# Side-chain requirements of a minibinder against a RAMA domain-containing protein

A loop serine was the most distinctive residue of the site on the target, a RAMA domain-containing protein from Bacteroidota. It offered both its hydroxyl and its backbone for hydrogen bonding to an 87-residue minibinder. All structures and binding outcomes described here were computational predictions, not experimental measurements.

Target sequence: MAYEEIPDITLKMIINAGIIKSGTKVYSSPNNEIIGTLDKEGAITFEIANEMKTFPFPSGAGRAITKTSINGWKYWRILDNGIYNELSSYKTKYKQTESQR

Starting binder sequence: MSLLQKVLFYFEKEDYEMSGEYLKKYLKQFGEKGERAYKIIMANAGEIEPKEYLFGFMADAVYDELNEEEEKDFAKILSEYIEKYMN

This is the structural model for those sequences.
């Protein structure tokens, strides 16, 4: 019997699928106050305490700002055609693309 | 204590084996998706700094599996832990 792996969907996977470009700006909720840059590994880099910091996971990146646990898939948004879209919407697109392949 | 509170309790004590055992039980509540998430989380746990693991990697994976009510509960418990132990 073949064992099927169903991996957790990461930002790296979404980027590798071409759904998000490496280097894309991500904007903090609710007012786009913090602007980060997404790298090819799915890490988010932004300025905090006058120093550029890189966070490997969106929920951890959000925690560094809010000092609470928050859903990083909802906290970070990408500006696309005048609309700020949560990272979760790109995860949904990834799932749809995989199921239609 | 709830299963998730036990995850955090043992994590704070640096008893990562017991923390992981309770995480397994917590995630099992979400069925096959939760069990898969557990396997992925544990495969990378030793390579990630504890705070980035707990509040980043593990949190990302868990948030992906939760419905709206469960997400609020998860976030509340983790935020209370941050306030109490991480200030």

This serine, target Ser69, met binder helices 4 and 5. Helix 4 also lay against the target segment from Pro56 to Arg63, and its end approached target Asp8 and Lys91. Each mutant was compared with the baseline, meaning the best design up to that point.

## The end of helix 4

Scoring E65I suggested much poorer predicted binding to the target. Binder Glu65 had lain near target Asp8, so removing its charge might have relieved a repulsion. However, the mutant could not be placed reliably on the target, which left the result unexplained.

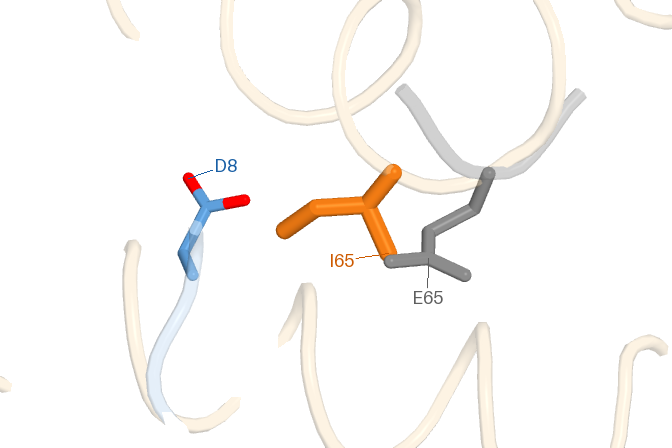
E65I overlaid on the earlier pose near target Asp8, with the old side chain in gray, the new one in orange and the target in blue. Throughout, dashed lines are the polar contacts of just the one model drawn; a bond that most other predictions lack is treated as absent in the text.

The mutant combining D64S and A75S was predicted to bind more avidly than the baseline. Binder Asp64 had formed a salt bridge with target Lys91 but lay close to the like charge of target Asp8; the neutral serine hydrogen-bonded to that lysine instead. On helix 5, Ser75 turned the alanine's marginal contact into a hydrogen bond with the backbone of target Ser69, and binder Asp60 gained a backbone hydrogen bond with target Trp73. This comparison did not separate the substitutions, and both were carried forward.

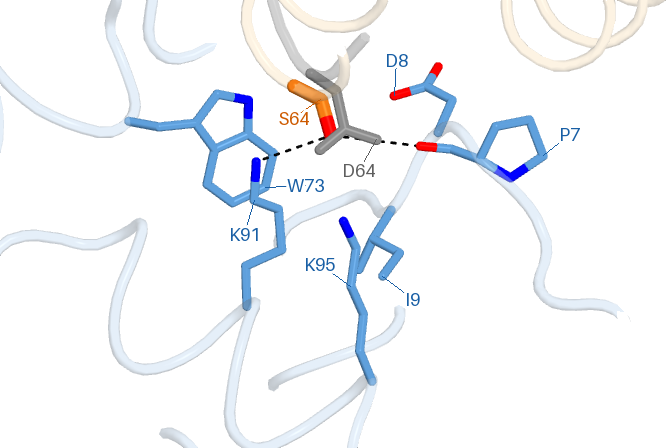
D64S among target residues including Asp8, Trp73 and Lys91.

When E65I was made on this new baseline, predicted binding improved. The glutamate had only grazed target Asp8, whereas the isoleucine rested against the nonpolar ring of target Pro7. Binder Arg36 gained a salt bridge with target Asp8, and binder Glu52 left target Pro56 to pair with target Arg63. Binder Tyr53 took over the proline contact, while binder Tyr63 lost a bond to the target Ser69 backbone. E65I was retained, its value evidently depending on the surrounding sequence.

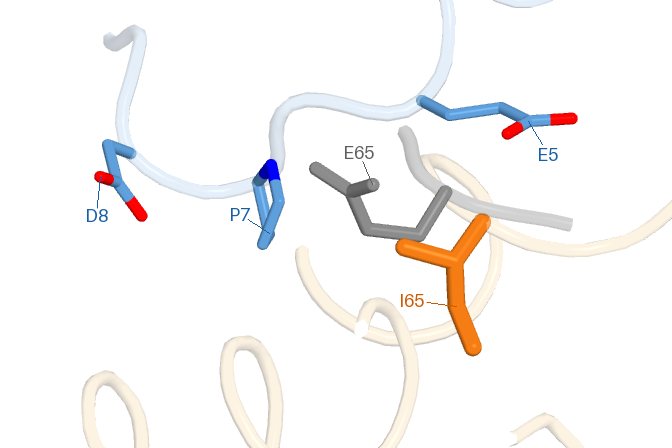
E65I beside target Glu5, Pro7 and Asp8.

Modelling the reversion S64D suggested poorer binding. Binder Ser64 had made only glancing contacts in this baseline, and aspartate restored the salt bridge with target Lys91. Yet binder Arg36 parted from target Asp8, and binder Ile65 from target Pro7. A negative charge here probably cost more in neighbouring contacts than its ion pair returned.

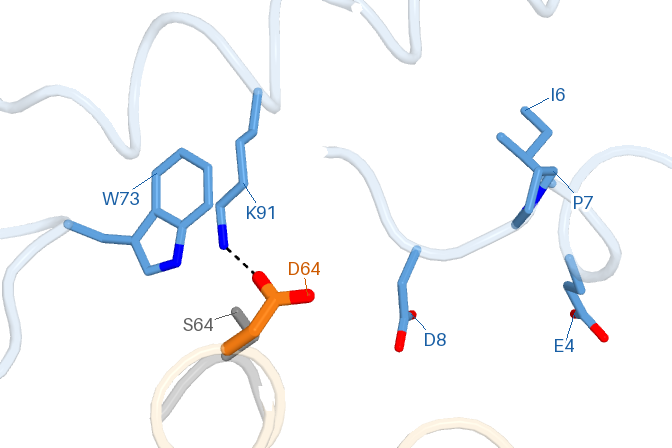
S64D with target Pro7, Asp8, Trp73 and Lys91 among the residues drawn.

A mutant pairing K28R with S64D was predicted to bind less avidly than the baseline. Neither lysine nor arginine at position 28, on binder helix 2, engaged the target consistently. Binder Asp64 again paired with target Lys91, the same neighbouring contacts disappeared, and the bridge from binder Glu52 to target Arg63 also broke. K28R thus failed to rescue the reversion, and Ser64 stayed.

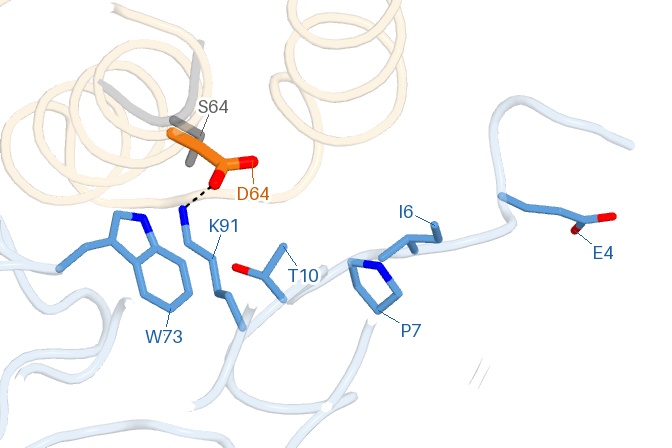
S64D in the double mutant, near target Pro7, Trp73 and Lys91.

With I65K, computed binding deteriorated sharply. Lysine gave up the packing against target Pro7 and found no lasting partner, despite the acidic target residues nearby. Binder Tyr63 regained its bond to the target Ser69 backbone, but in this background a nonpolar residue appeared to suit position 65 better than either charge.

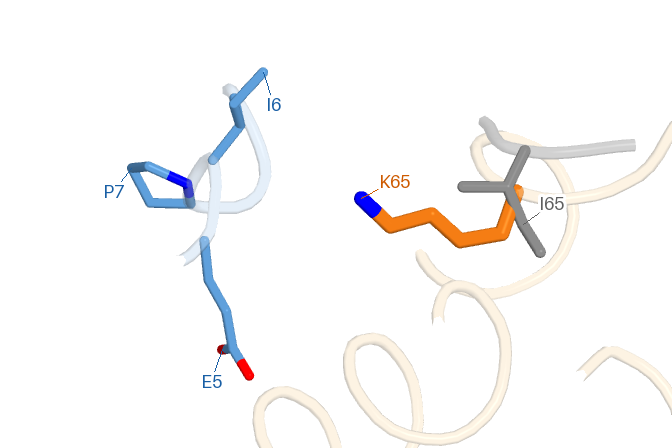
I65K beside target Glu5, Ile6 and Pro7.

## The polar centre and helix 5

Modelling D60S suggested poorer binding. Binder Asp60, midway along helix 4, had nestled against target Phe57, Pro58 and Ser59 and hydrogen-bonded to both the backbone and the hydroxyl of that serine. Binder Ser60 kept the backbone bond and added one with target Trp73, but lost the hydroxyl bond and some packing. New contacts from binder Ile40 and Tyr63 did not compensate, which implied that the reach of the carboxylate mattered.

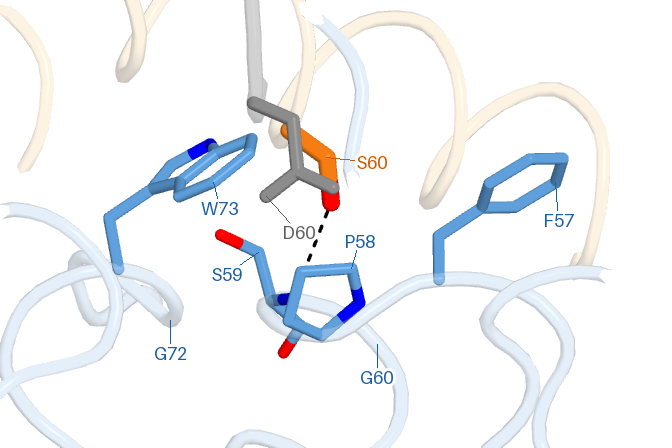
D60S with target Phe57, Pro58, Ser59 and Trp73 among its surroundings.

The D60I mutant was expected to bind far less avidly than the baseline, and it yielded no dependable arrangement of the complex. An isoleucine side chain cannot accept hydrogen bonds from target Ser59, and its branched shape may also have crowded the site.

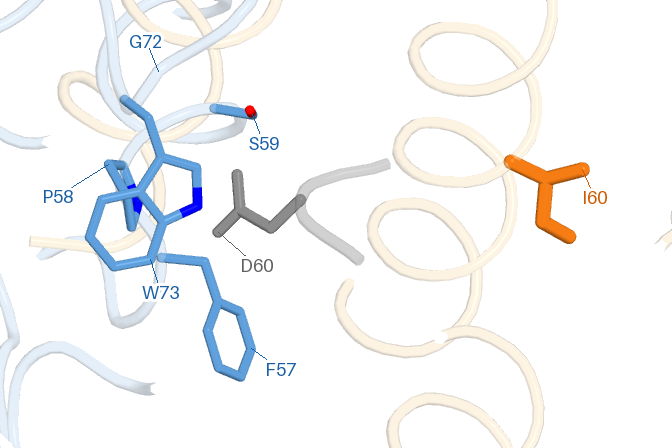
D60I overlaid on the earlier pose, near target Pro58, Ser59 and Trp73.

For S79N, on helix 5, predicted binding fell steeply. Like the serine, asparagine touched target Thr68 and bonded to the backbone of target Ser69, against which it now also packed. Elsewhere, binder Ser75 lost its bond to that backbone, binder Asp60 left target Pro58, and binder Ile65 left target Pro7. The larger residue plausibly shifted a closely fitted helix.

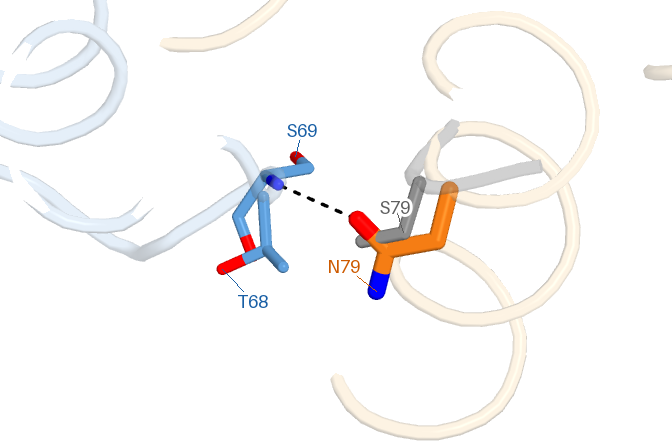
S79N against target Thr68 and Ser69.

Scoring E71Y pointed to much weaker predicted binding. Binder Glu71, also on helix 5, had hydrogen-bonded to target Asn71 and formed a salt bridge with target Lys74. Tyrosine merely leaned on the asparagine, and binder Ile48 and Ile65 lost their packing, although binder Tyr63 gained a backbone bond. An aromatic ring seemed a poor replacement for a carboxylate facing an amide and a positive charge.

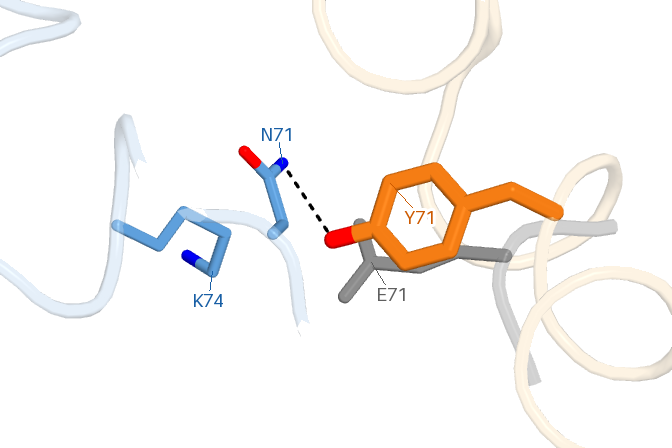
E71Y facing target Asn71 and Lys74.

## The flanks and the face of helix 4

The I48R mutant was predicted to bind less tightly than the baseline. From a binder loop, Ile48 had packed against target Phe57, whereas arginine held no stable contact. Binder Tyr53 moved onto that ring, and binder Arg36 exchanged its salt bridge for contact with target Pro7. The result was consistent with the target phenylalanine preferring a hydrophobic neighbour at this position.

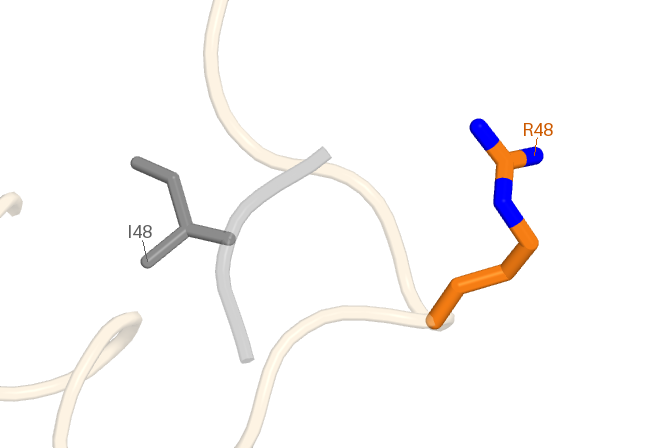
I48R with the old binder overlaid on the new pose and no target residue near enough to be drawn.

With E52G and Y53R together, modelled binding deteriorated. At the start of helix 4, glycine abolished the salt bridge and backbone hydrogen bond with target Arg63. Binder Arg53 still lay against target Pro56, as the tyrosine had, but binder Ile48 separated from target Phe57. The lost ion pair and the low helix propensity of glycine were plausible causes, though neither substitution was tested alone.

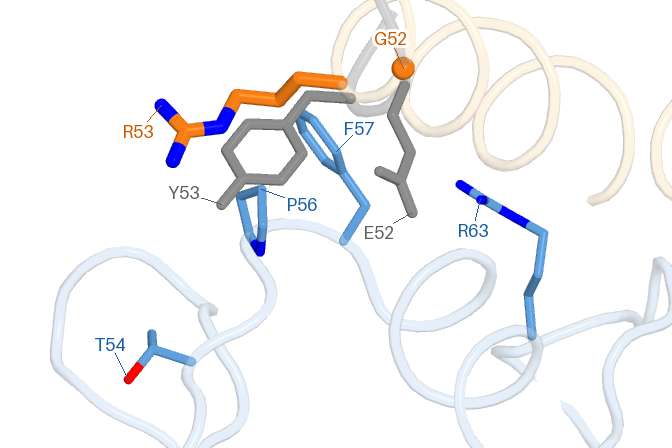
E52G and Y53R with target Thr54, Pro56, Phe57 and Arg63.

Modelling K33Y with Y63L suggested far poorer binding. Binder Lys33, on helix 3, had paired with target Glu5, while binder Tyr63, on helix 4, had hydrogen-bonded to target Ser69 and covered target Ile70 and Asn71. Neither replacement could reproduce the original polar interaction, but no trustworthy complex emerged and the loss could not be apportioned.

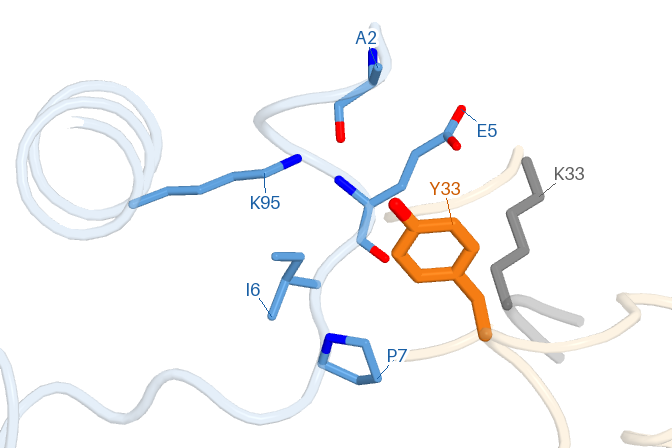
K33Y overlaid on the earlier pose, near target Glu5, Ile6 and Pro7.

The D60V mutant was predicted to bind much less avidly than the baseline, and its position on the target was uncertain. Valine, like isoleucine, offered target Ser59 no side-chain hydrogen bond. The ranking at binder position 60 therefore appeared to follow polar complementarity: aspartate first, then serine, then the branched hydrophobic residues.

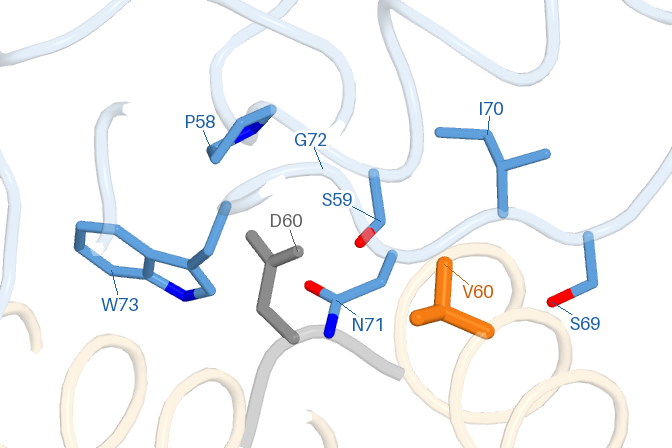
D60V overlaid on the earlier pose, with target residues including Pro58, Ser59 and Trp73.

After R36L, on helix 3, predicted binding persisted essentially unchanged. A salt bridge with target Asp8 gave way to nonpolar packing against target Pro7, apparently an even exchange. The baseline kept Arg36.

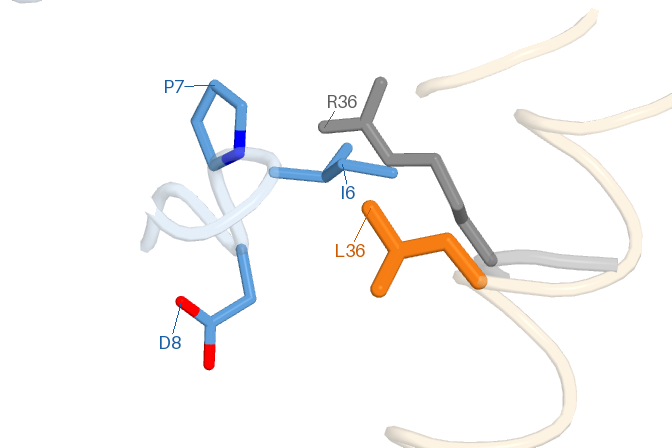
R36L beside target Ile6, Pro7 and Asp8.

## Around target Arg63 and Ser69

Scoring G56D suggested much better predicted binding to the target. Binder Gly56, on helix 4, had scarcely reached the target surface. Aspartate filled the space against target Phe57 and Gly60 and formed a salt bridge with target Arg63. The added packing and charge pairing presumably outweighed the loss of packing between binder Phe55 and that arginine, and between binder Ile65 and target Pro7. This mutant became the baseline.

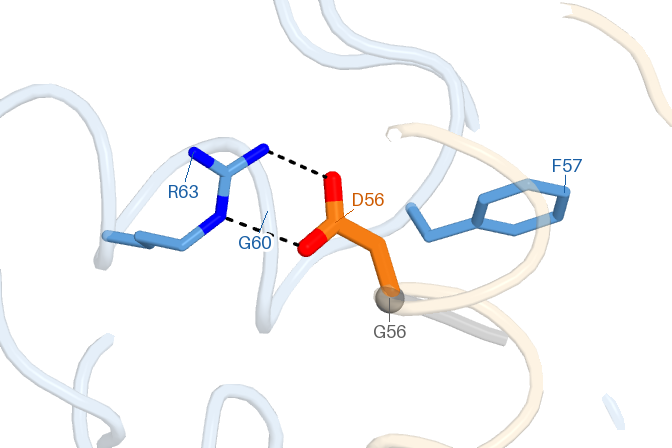
G56D with target Phe57, Gly60 and Arg63.

The mutant carrying E52M and Y63A was expected to bind far less avidly than this baseline. Methionine could not maintain the salt bridge with target Arg63, and alanine lost the tyrosine's hold on target Ser69, Ile70 and Asn71. Binder Ser75 and Asn87 also lost contacts with the same target loop. Both mutants lacking binder Tyr63 had fared badly, which implicated the tyrosine without isolating it.

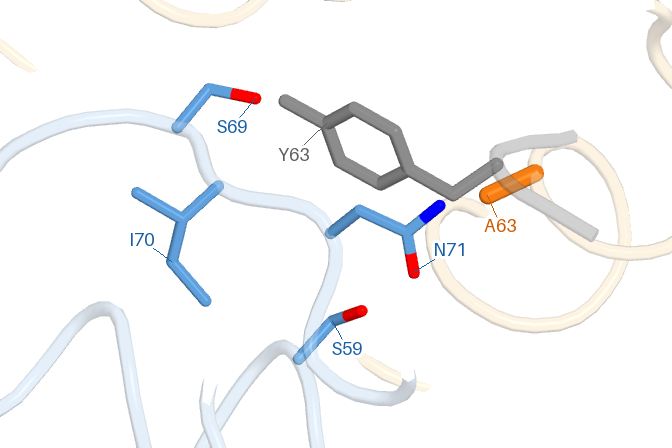
Y63A opposite target Ser59, Ser69, Ile70 and Asn71.

With F55D, computed binding deteriorated markedly. Binder Phe55 had only brushed target Arg63, and the new aspartate formed a salt bridge with it. However, binder Asp56 lost its own bridge, and binder Ile48 and Tyr53 came away from target Phe57 and Pro56, respectively. Added contacts from binder Arg36 and Tyr63 did not offset these losses. A further acid on this stretch of helix 4 may have competed for the target arginine and displaced the binder.

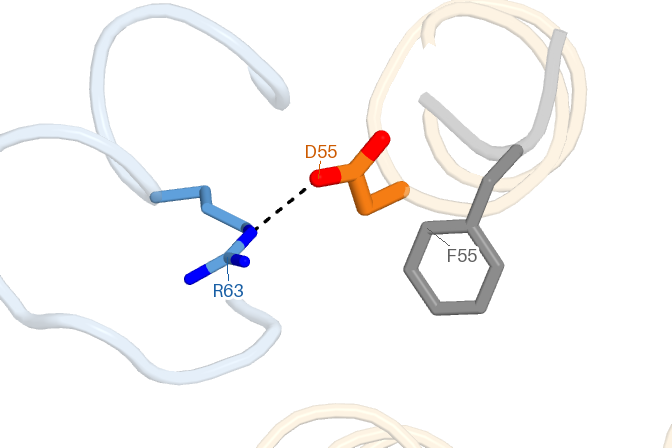
F55D beside target Arg63, with the old binder overlaid on the new pose.

Modelling F57L with S75N suggested roughly unchanged binding. Binder Leu57 packed against target Phe57, as the binder's phenylalanine had, and binder Asn75 preserved the backbone bond to target Ser69 while adding packing there. Binder Arg36 gained contact with target Pro7, whereas binder Asp60 and Asn87 lost some packing. The pair was probably tolerated because each position kept its role, but it was not adopted.

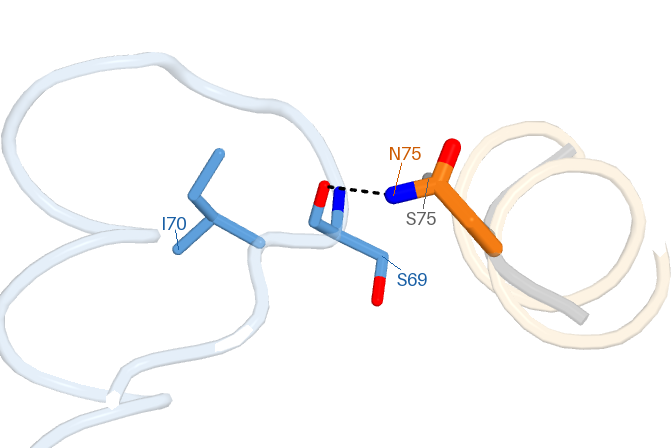
S75N next to target Ser69 and Ile70.

## The interface as a whole

The best design contained G56D, D64S, E65I and A75S. It was predicted to bind far better than the starting design, and its interface was modelled with confidence.

Final binder sequence: MSLLQKVLFYFEKEDYEMSGEYLKKYLKQFGEKGERAYKIIMANAGEIEPKEYLFDFMADAVYSILNEEEEKDFSKILSEYIEKYMN

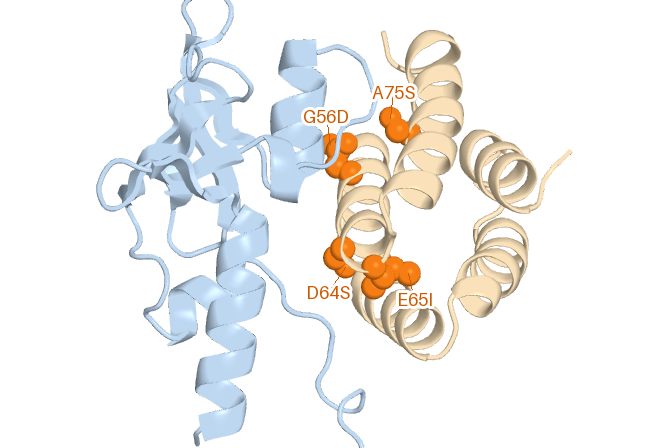
The final complex, with the target in pale blue, the binder in pale orange and the side chains that differ from the start as orange spheres.

The predictions favoured an interface carried by binder helices 4 and 5, with carboxylates at specific positions: binder Asp56 and Glu52 facing target Arg63, binder Asp60 at target Ser59, and binder Glu71 at target Asn71 and Lys74. The loop around target Ser69 was best matched by a small serine at binder position 79, a hydrogen-bonding residue at 75 and, on less direct evidence, tyrosine at 63. Target Phe57 was suited by hydrophobic partners at binder positions 48 and 57. Near target Pro7 and Asp8, the models preferred neutral serine at binder position 64 and, once Ser64 and Ser75 were present, isoleucine at 65, although its packing did not persist in the final complex. Binder position 36 accepted arginine or leucine.

The predictions disfavoured branched hydrophobic residues at binder position 60, the larger asparagine at 79, tyrosine at 71 and positive charge at 48 or 65. They also disfavoured aspartate at 55 or 64, where a new salt bridge came at the expense of neighbouring contacts.